# Interface swaps in a minibinder against a baseplate wedge protein

Target, a baseplate wedge protein: MIAPNDTRNWQVSMDDPAAIVEGVDDIVQSINIILTTIPGSDPLRPEFGSNVYQYLDKPLPSVLGKIIYEATTAIGRWEKRLDVTRISASRNDAAHTVFKIEGTVVGSAEQITITTII

Starting binder: SEEEREELIKKIKELFEKLKKEESPKDIDAEDLNNLIDIVIEVYGENISPKELKEIGKFKEEPEEGELEELKKKVLDIIEDVLKRNQ

The structures and the effect of every swap were inferred by computer prediction, and none was measured.

1. The first mutant changed Pro50 to Phe and Gly57 to Pro, both in the binder's third helix. Pro50 had rested on target Thr72, Val84 and Thr85, while Gly57 had only grazed target Tyr69 and Thr73. The mutant was predicted to bind far worse, so the starting sequence remained the working design. No reliable pose emerged from which to read new contacts. Proline within a helix removes a backbone hydrogen bond, and phenylalanine needs much more room than proline, so either swap could have been responsible.

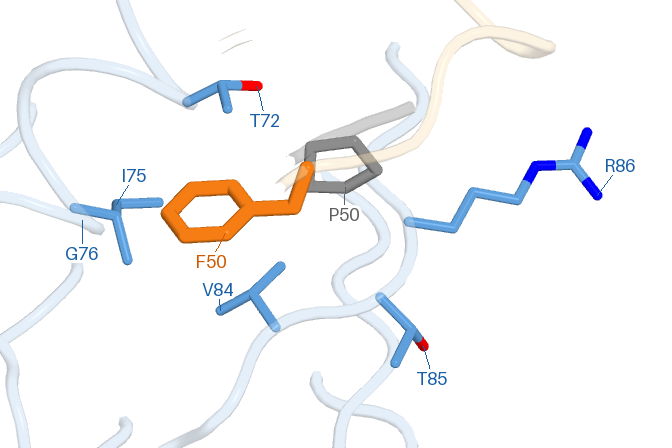
Binder Pro50 to Phe near target Thr72, Val84 and Thr85, with the old side chain gray, the new one orange and target residues blue. In every panel, a dashed line is a polar contact in that particular model; only those that persist from model to model count as bonds in the text.

2. Binder Glu42 to Thr, in the second helix, was paired with Pro50 to Asp. Glu42 had lain against target Lys66 and formed a salt bridge with it, and Pro50 had covered the target strand at Val84 and Thr85. Predicted binding was much worse, and both swaps were dropped. The binder could not be placed with confidence, perhaps because a charge pair was lost or because aspartate is costly to shield from water beside a valine.

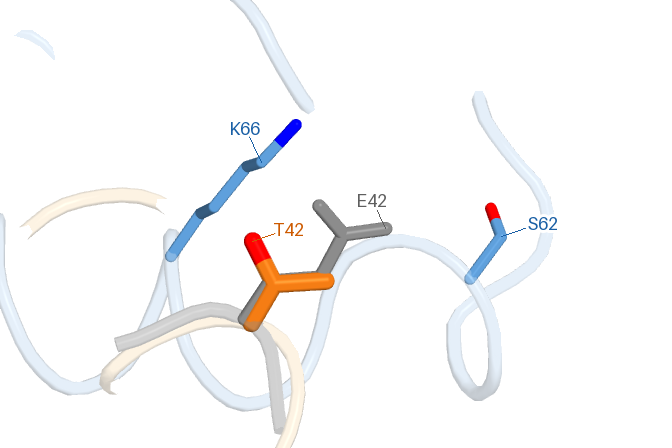
Binder Glu42 to Thr near target Ser62 and Lys66, overlaid on the earlier pose.

3. This mutant combined Glu46 to Tyr, in the loop between the binder's second and third helices, with Leu53 to Lys in the third. Glu46 had leaned on target Leu64, and Leu53 on target Tyr69 and Thr72. It was predicted to bind far worse and was set aside. Its position on the target was uncertain. A plausible cause was the charge placed where leucine had made a nonpolar contact, though the loop tyrosine may have contributed.

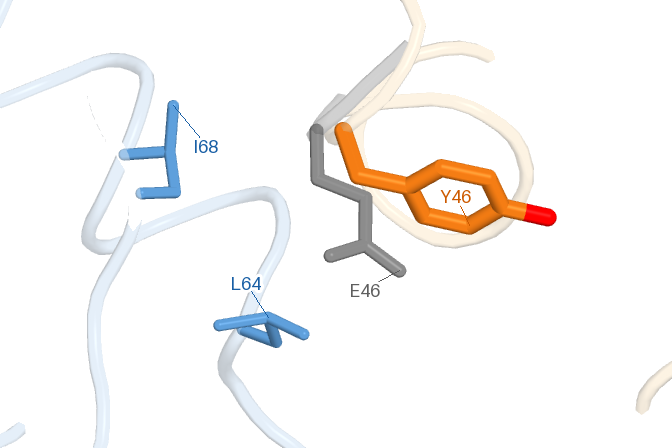
Binder Glu46 to Tyr beside target Leu64 and Ile68, overlaid on the earlier pose.

4. Two swaps were made in the binder's third helix, Leu53 to Trp and Glu61 to Gln. Leu53 had sat against target Tyr69 and Thr72, whereas Glu61 had scarcely reached target Arg77. The prediction was for much worse binding, leaving the working design unchanged. No dependable complex was modelled. Tryptophan is hydrophobic like leucine, but its rigid double ring may not have fitted between the helices, and removing an acid near the arginine could have added to the loss.

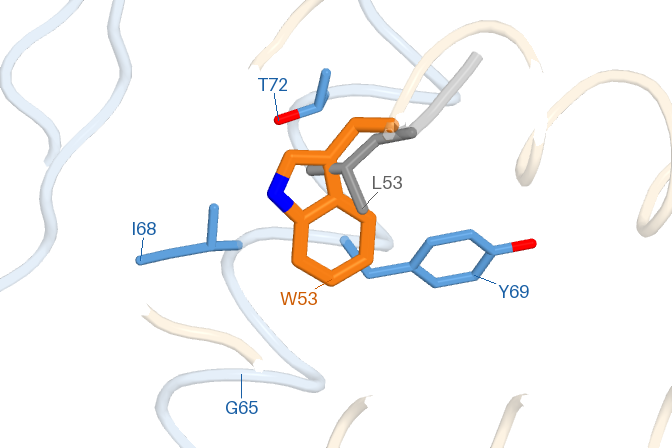
Binder Leu53 to Trp with target Gly65, Ile68, Tyr69 and Thr72.

5. Leu53 to Lys returned, now with Glu61 to Lys. These replaced the binder's contact with target Tyr69 and Thr72 and its faint one with target Arg77. Binding was expected to be far worse, and neither swap was kept. The pose was unresolved. Both mutants with lysine at binder position 53 had now fared badly, which suggested a need for a nonpolar residue there, although repulsion between binder Lys61 and target Arg77 was also possible.

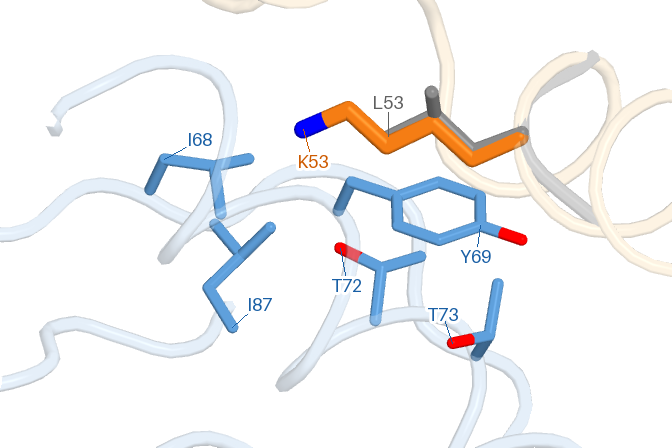
Binder Leu53 to Lys among target Ile68, Tyr69 and Thr72, overlaid on the earlier pose.

6. The binder's loop received Gly45 to Asn, and its third helix Lys54 to Asn. Gly45 had brushed target Gly65 and Ile68, and Lys54 had lightly met target Thr72, Gly76, Asp83 and Val84. This pair was predicted to bind much worse and was discarded. There was no trustworthy pose to inspect. Light contact need not mean that a position is free to change: glycine may have allowed a close approach, and asparagine supports a helix less well than lysine.

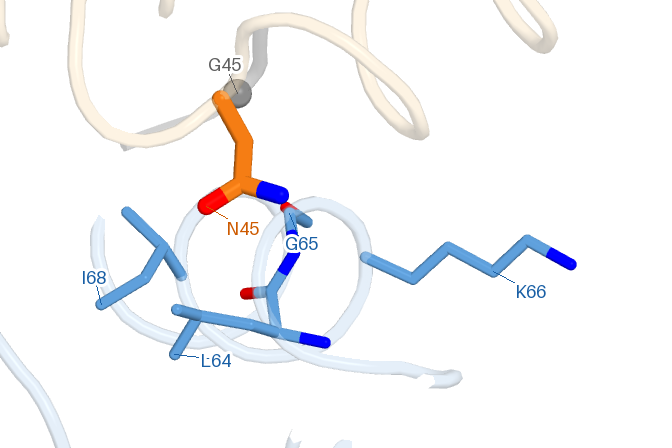
Binder Gly45 to Asn near target Leu64, Gly65 and Ile68, overlaid on the earlier pose.

7. Binder Gly45 to His came with Pro50 to Gln. The glycine had lain just within reach of target Gly65 and Ile68, and the proline against target Thr72, Val84 and Thr85. With far worse predicted binding, the mutant went no further. The two chains found no convincing arrangement. Histidine may have crowded the target helix, or the start of the binder's third helix may have needed proline's compact, rigid ring.

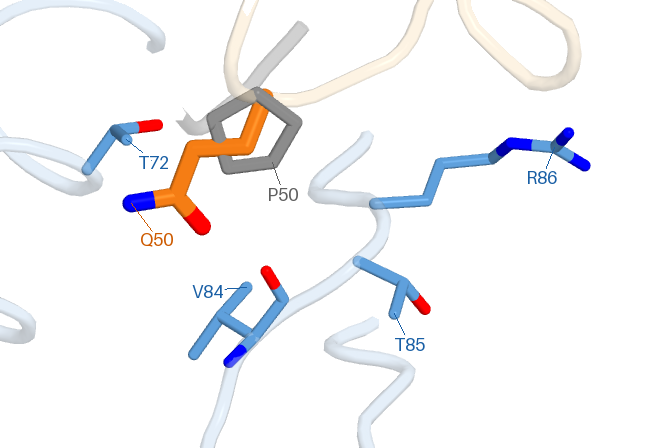
Binder Pro50 to Gln with target Thr72, Val84, Thr85 and Arg86.

8. Two binder acids became hydrophobic through Glu42 to Ile and Glu46 to Leu. The first had formed the salt bridge to target Lys66, and the second had touched target Leu64. Modelled binding was much worse, so both glutamates stayed. Leucine beside leucine might have seemed a natural match, but the pose was too uncertain to show any such contact. One or both positions may have needed a polar tip that could remain in water.

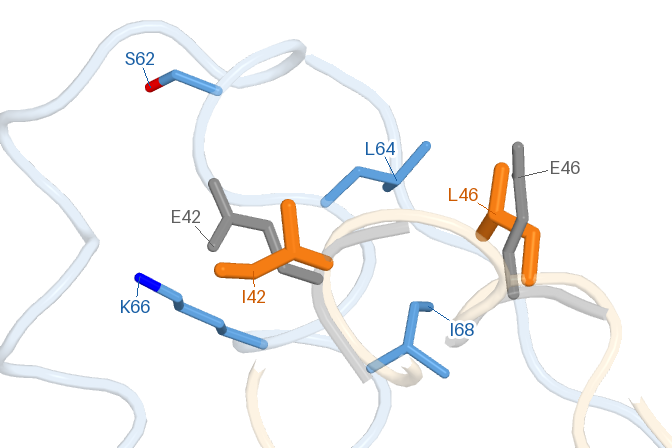
Binder Glu42 to Ile and Glu46 to Leu near target Leu64 and Lys66, overlaid on the earlier pose.

9. Lys60 to Phe and Glu61 to Tyr put two aromatic rings on the binder's third helix. Lys60 had lain against target Tyr69, and Glu61 had made marginal contact with target Arg77. The mutant was predicted to bind worse and was not adopted. Binder Tyr61 settled against target Arg77, and binder Asp38 gained a salt bridge to target Lys66, but Phe60 only skimmed the target tyrosine. The loosened packing there may have outweighed the new contacts.

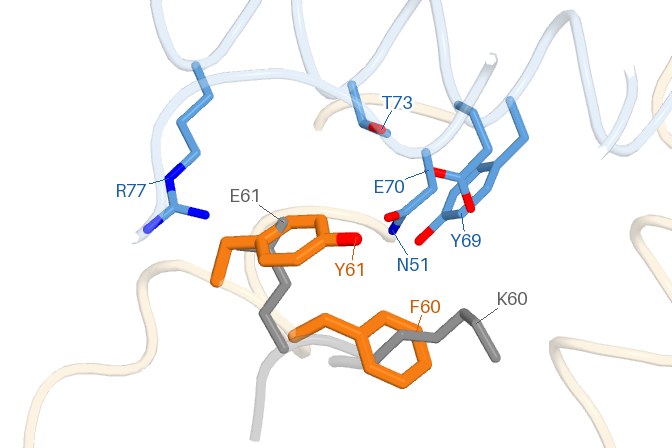
Binder Lys60 to Phe and Glu61 to Tyr with target Tyr69, Thr73 and Arg77.

10. Ile41 to His, in the binder's second helix, was joined by Gly57 to Ile in the third. Ile41 had pressed against target Lys66 and Tyr69, while Gly57 had hardly met target Tyr69 and Thr73. Computed binding came out far worse, and the working design stood. No credible pose was obtained. Histidine may have been too polar to replace isoleucine, or a branched side chain in place of glycine may have held the helices apart.

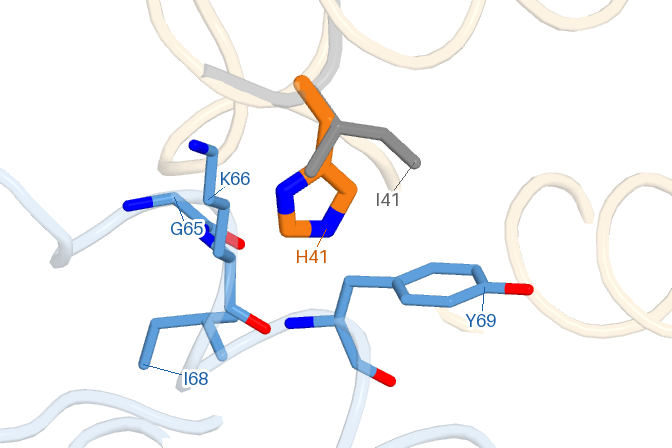
Binder Ile41 to His beside target Lys66 and Tyr69, overlaid on the earlier pose.

11. Ile41 to Trp and Leu53 to Trp enlarged two binder residues that shared target Tyr69, the first also touching target Lys66 and the second target Thr72. The result was predicted to bind far worse and was rejected. It had no well-defined position on the target. Since both sites stayed hydrophobic, excess bulk or unsuitable shape was the likelier problem.

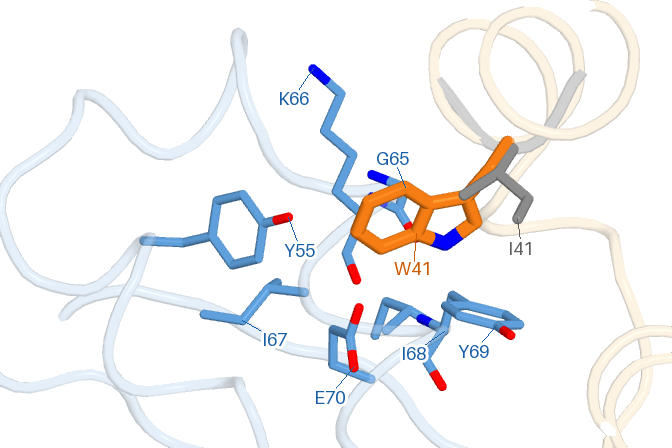
Binder Ile41 to Trp among target Gly65, Lys66, Tyr69 and Glu70, overlaid on the earlier pose.

12. This mutant carried Ala30 to Ser in the binder's second helix and Glu46 to Gln in the loop. Ala30 had no consistent contact with the target, and Glu46 had rested on target Leu64. It was predicted to bind far better and became the working design. Binder Ser30 still made no lasting contact, and Gln46 still lay on the same leucine, so these contacts did not explain the gain. Removing a charge beside a nonpolar residue while keeping a polar side chain of similar shape may have helped, but neither swap was tested alone.

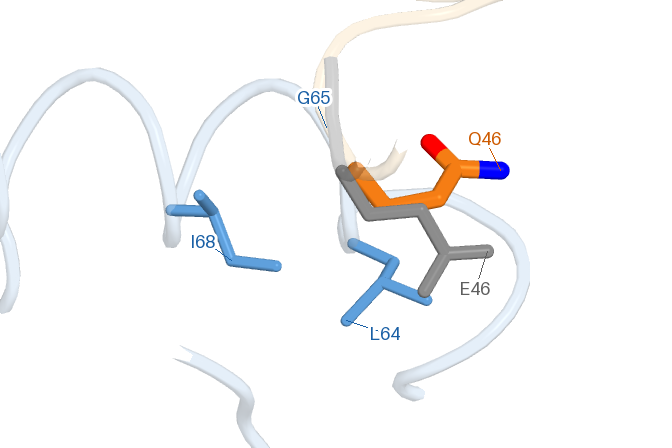
Binder Glu46 to Gln with target Leu64, Gly65 and Ile68.

13. Leu15 to Ile, in the binder's first helix, was combined with Pro50 to Val. Leu15 had made no regular target contact, while Pro50 now sat on target Val84, Thr85 and Arg86. Predicted binding was much worse than for the new working design, and the swaps were dropped. Binder Ile15 stayed out of the interface, and Val50 kept all of proline's partners and added target Thr72. Contacts therefore did not account for the loss, which may have come from losing proline's backbone constraint or disturbing the binder's own packing.

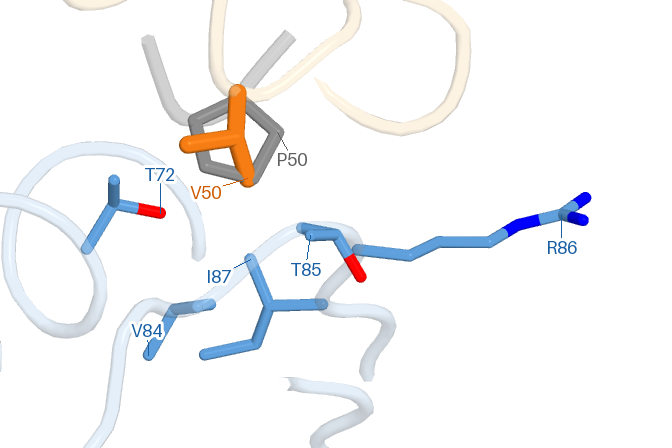
Binder Pro50 to Val against target Thr72, Val84, Thr85 and Arg86.

14. Binder Glu42 to Gln was tried with Lys54 to Arg. In the working design, Glu42 had touched target Lys66 without the earlier salt bridge, and Lys54 had formed a salt bridge with target Asp83. The mutant was predicted to bind better, so both swaps were carried forward alongside Ser30 and Gln46. Binder Gln42 stayed against the target lysine, while Arg54 kept the salt bridge and added a hydrogen bond to the backbone of target Val84. Arginine's broad tip can serve two partners at once, a plausible source of the gain, though the glutamine's share was unknown.

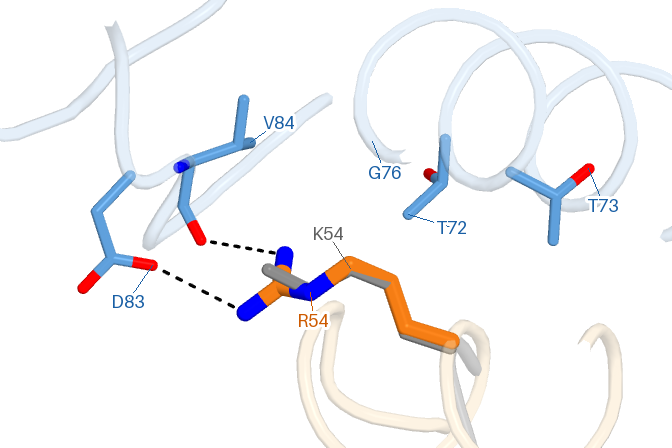
Binder Lys54 to Arg with target Thr72, Gly76, Asp83 and Val84.

15. Leu53 to Lys and Ile56 to Pro altered the middle of the binder's third helix. Leu53 had nestled among target Ile68, Tyr69 and Thr72, and Ile56 had just reached that tyrosine. Far worse binding was predicted, and the working design was retained. The binder's placement became unreliable. As before, lysine probably suited this largely nonpolar patch poorly, but a proline in mid-helix could have been damaging by itself.

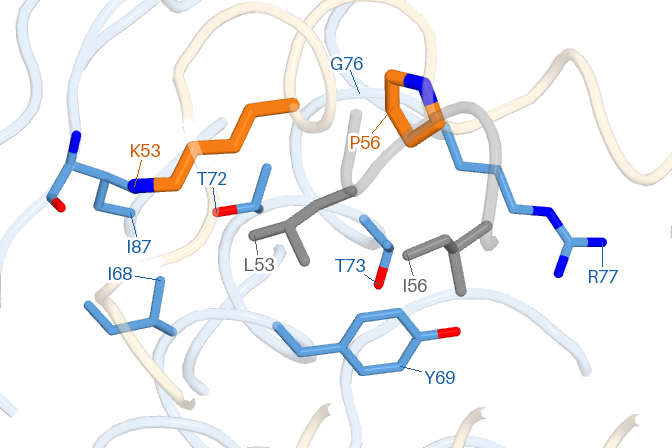
Binder Leu53 to Lys and Ile56 to Pro near target Ile68, Tyr69 and Thr72, overlaid on the earlier pose.

16. Neighbours in the binder's second helix were changed, Ile41 to Val and Gln42 to Leu. Both had contacted target Lys66, and Ile41 had also met target Tyr69. The mutant was expected to bind much worse and was not kept. The new residues touched the same partners, so the contacts offered no clear explanation. Valine, one carbon smaller, may have filled the space less snugly, and leucine gave the lysine's charged end no polar partner.

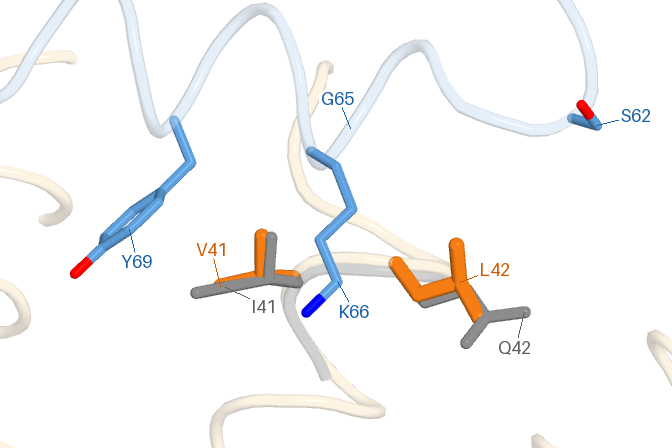
Binder Ile41 to Val and Gln42 to Leu with target Lys66 and Tyr69.

17. The same binder positions then took Ile41 to Tyr and Gln42 to Asp, replacing the isoleucine on target Lys66 and Tyr69 and the glutamine on that lysine. The prediction was for far worse binding, and the working design held. No pose was firm enough to show whether aspartate paired with the lysine. The acid may have been too short, or tyrosine too large. Every replacement of Ile41 had accompanied a large loss, suggesting a close fit, though each had come with another swap.

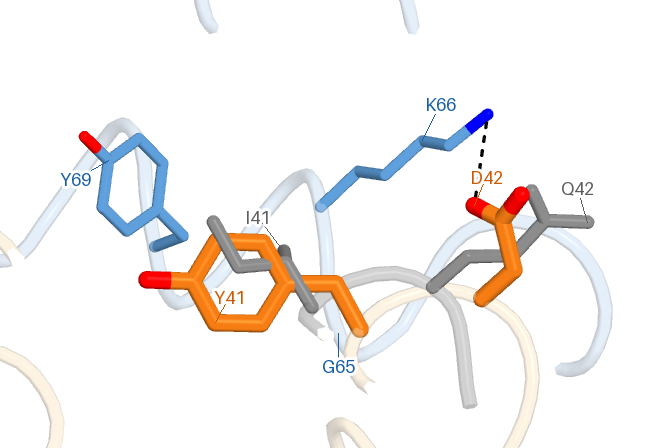
Binder Ile41 to Tyr and Gln42 to Asp with target Gly65, Lys66 and Tyr69.

18. Arg54 to Tyr was paired with Glu61 to Lys in the binder's third helix. Arg54 had linked target Asp83 and the Val84 backbone, and Glu61 had lain at the fringe of target Arg77. This mutant was predicted to bind much worse and was abandoned. Binder Tyr54 instead lay against target Gly76 and Arg77 and hydrogen-bonded to target Lys80, while binder Lys61 brought a positive charge close to that same arginine. The new contacts probably could not offset the lost salt bridge and backbone bond, the repulsion, or both.

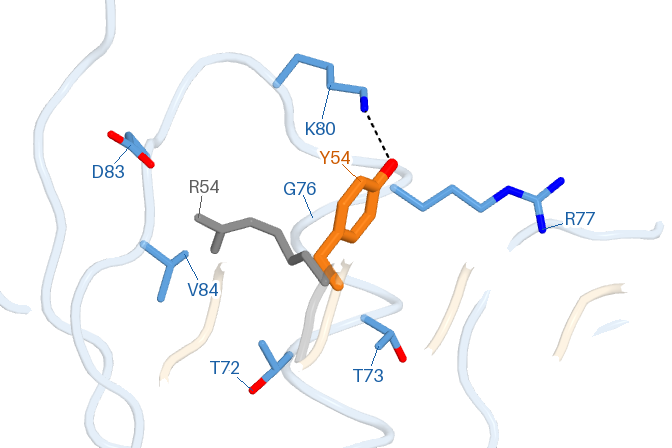
Binder Arg54 to Tyr among target Gly76, Arg77, Lys80, Asp83 and Val84.

19. Gly45 to Pro in the binder's loop was combined with Glu61 to Asp in its third helix. The old residues had made only glancing contacts, Gly45 with target Gly65 and Ile68, and Glu61 with target Arg77. Binding was predicted to be far worse, and neither swap was taken up. The complex could not be modelled with confidence. Aspartate preserved the charge, so suspicion fell more on proline. Like asparagine and histidine before it, it may have denied the loop the room or backbone freedom that glycine allowed.

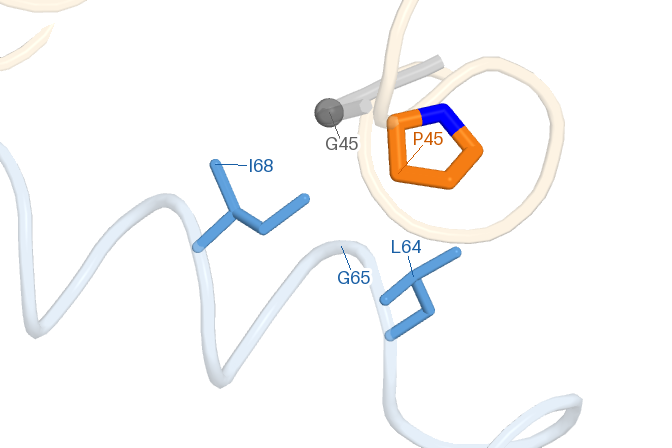
Binder Gly45 to Pro beside target Leu64, Gly65 and Ile68.

The best design overall was mutant 14, which carried Ala30 to Ser, Glu42 to Gln, Glu46 to Gln and Lys54 to Arg. It was predicted to bind far better than the starting binder, with a confidently modelled interface.

Final binder: SEEEREELIKKIKELFEKLKKEESPKDIDSEDLNNLIDIVIQVYGQNISPKELREIGKFKEEPEEGELEELKKKVLDIIEDVLKRNQ

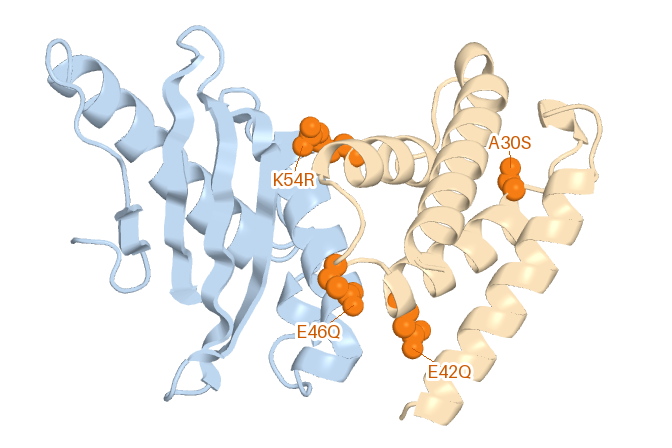
The whole final complex, with the target pale blue, the binder pale orange and the side chains that differ from the start as orange spheres.

The predictions favored a binder that covered the target helix from Leu64 to Arg77 and reached the strand from Asp83 to Arg86. At the centre they favored medium-sized aliphatic side chains: binder Ile41 against target Lys66 and Tyr69, and binder Leu53 against target Ile68, Tyr69 and Thr72. Beside these they favored neutral polar residues, with binder Gln42 on target Lys66 and binder Gln46 on target Leu64. Along the strand, the preferred arrangement had binder Pro50 over target Val84, Thr85 and Arg86, and binder Arg54 engaging both target Asp83 and the Val84 backbone.

The predictions disfavored mutants with rings or a smaller residue at binder position 41, charge or bulk at 53, hydrophobic residues at 42 or 46, or lysine at 61 near target Arg77. They also went against aromatic swaps at binder positions 54, 60 and 61, new prolines within the third helix, and every replacement tried for Gly45, Pro50 or Gly57. Because all swaps came in pairs, these preferences were inferences about individual positions, and added contacts alone did not ensure better predicted binding.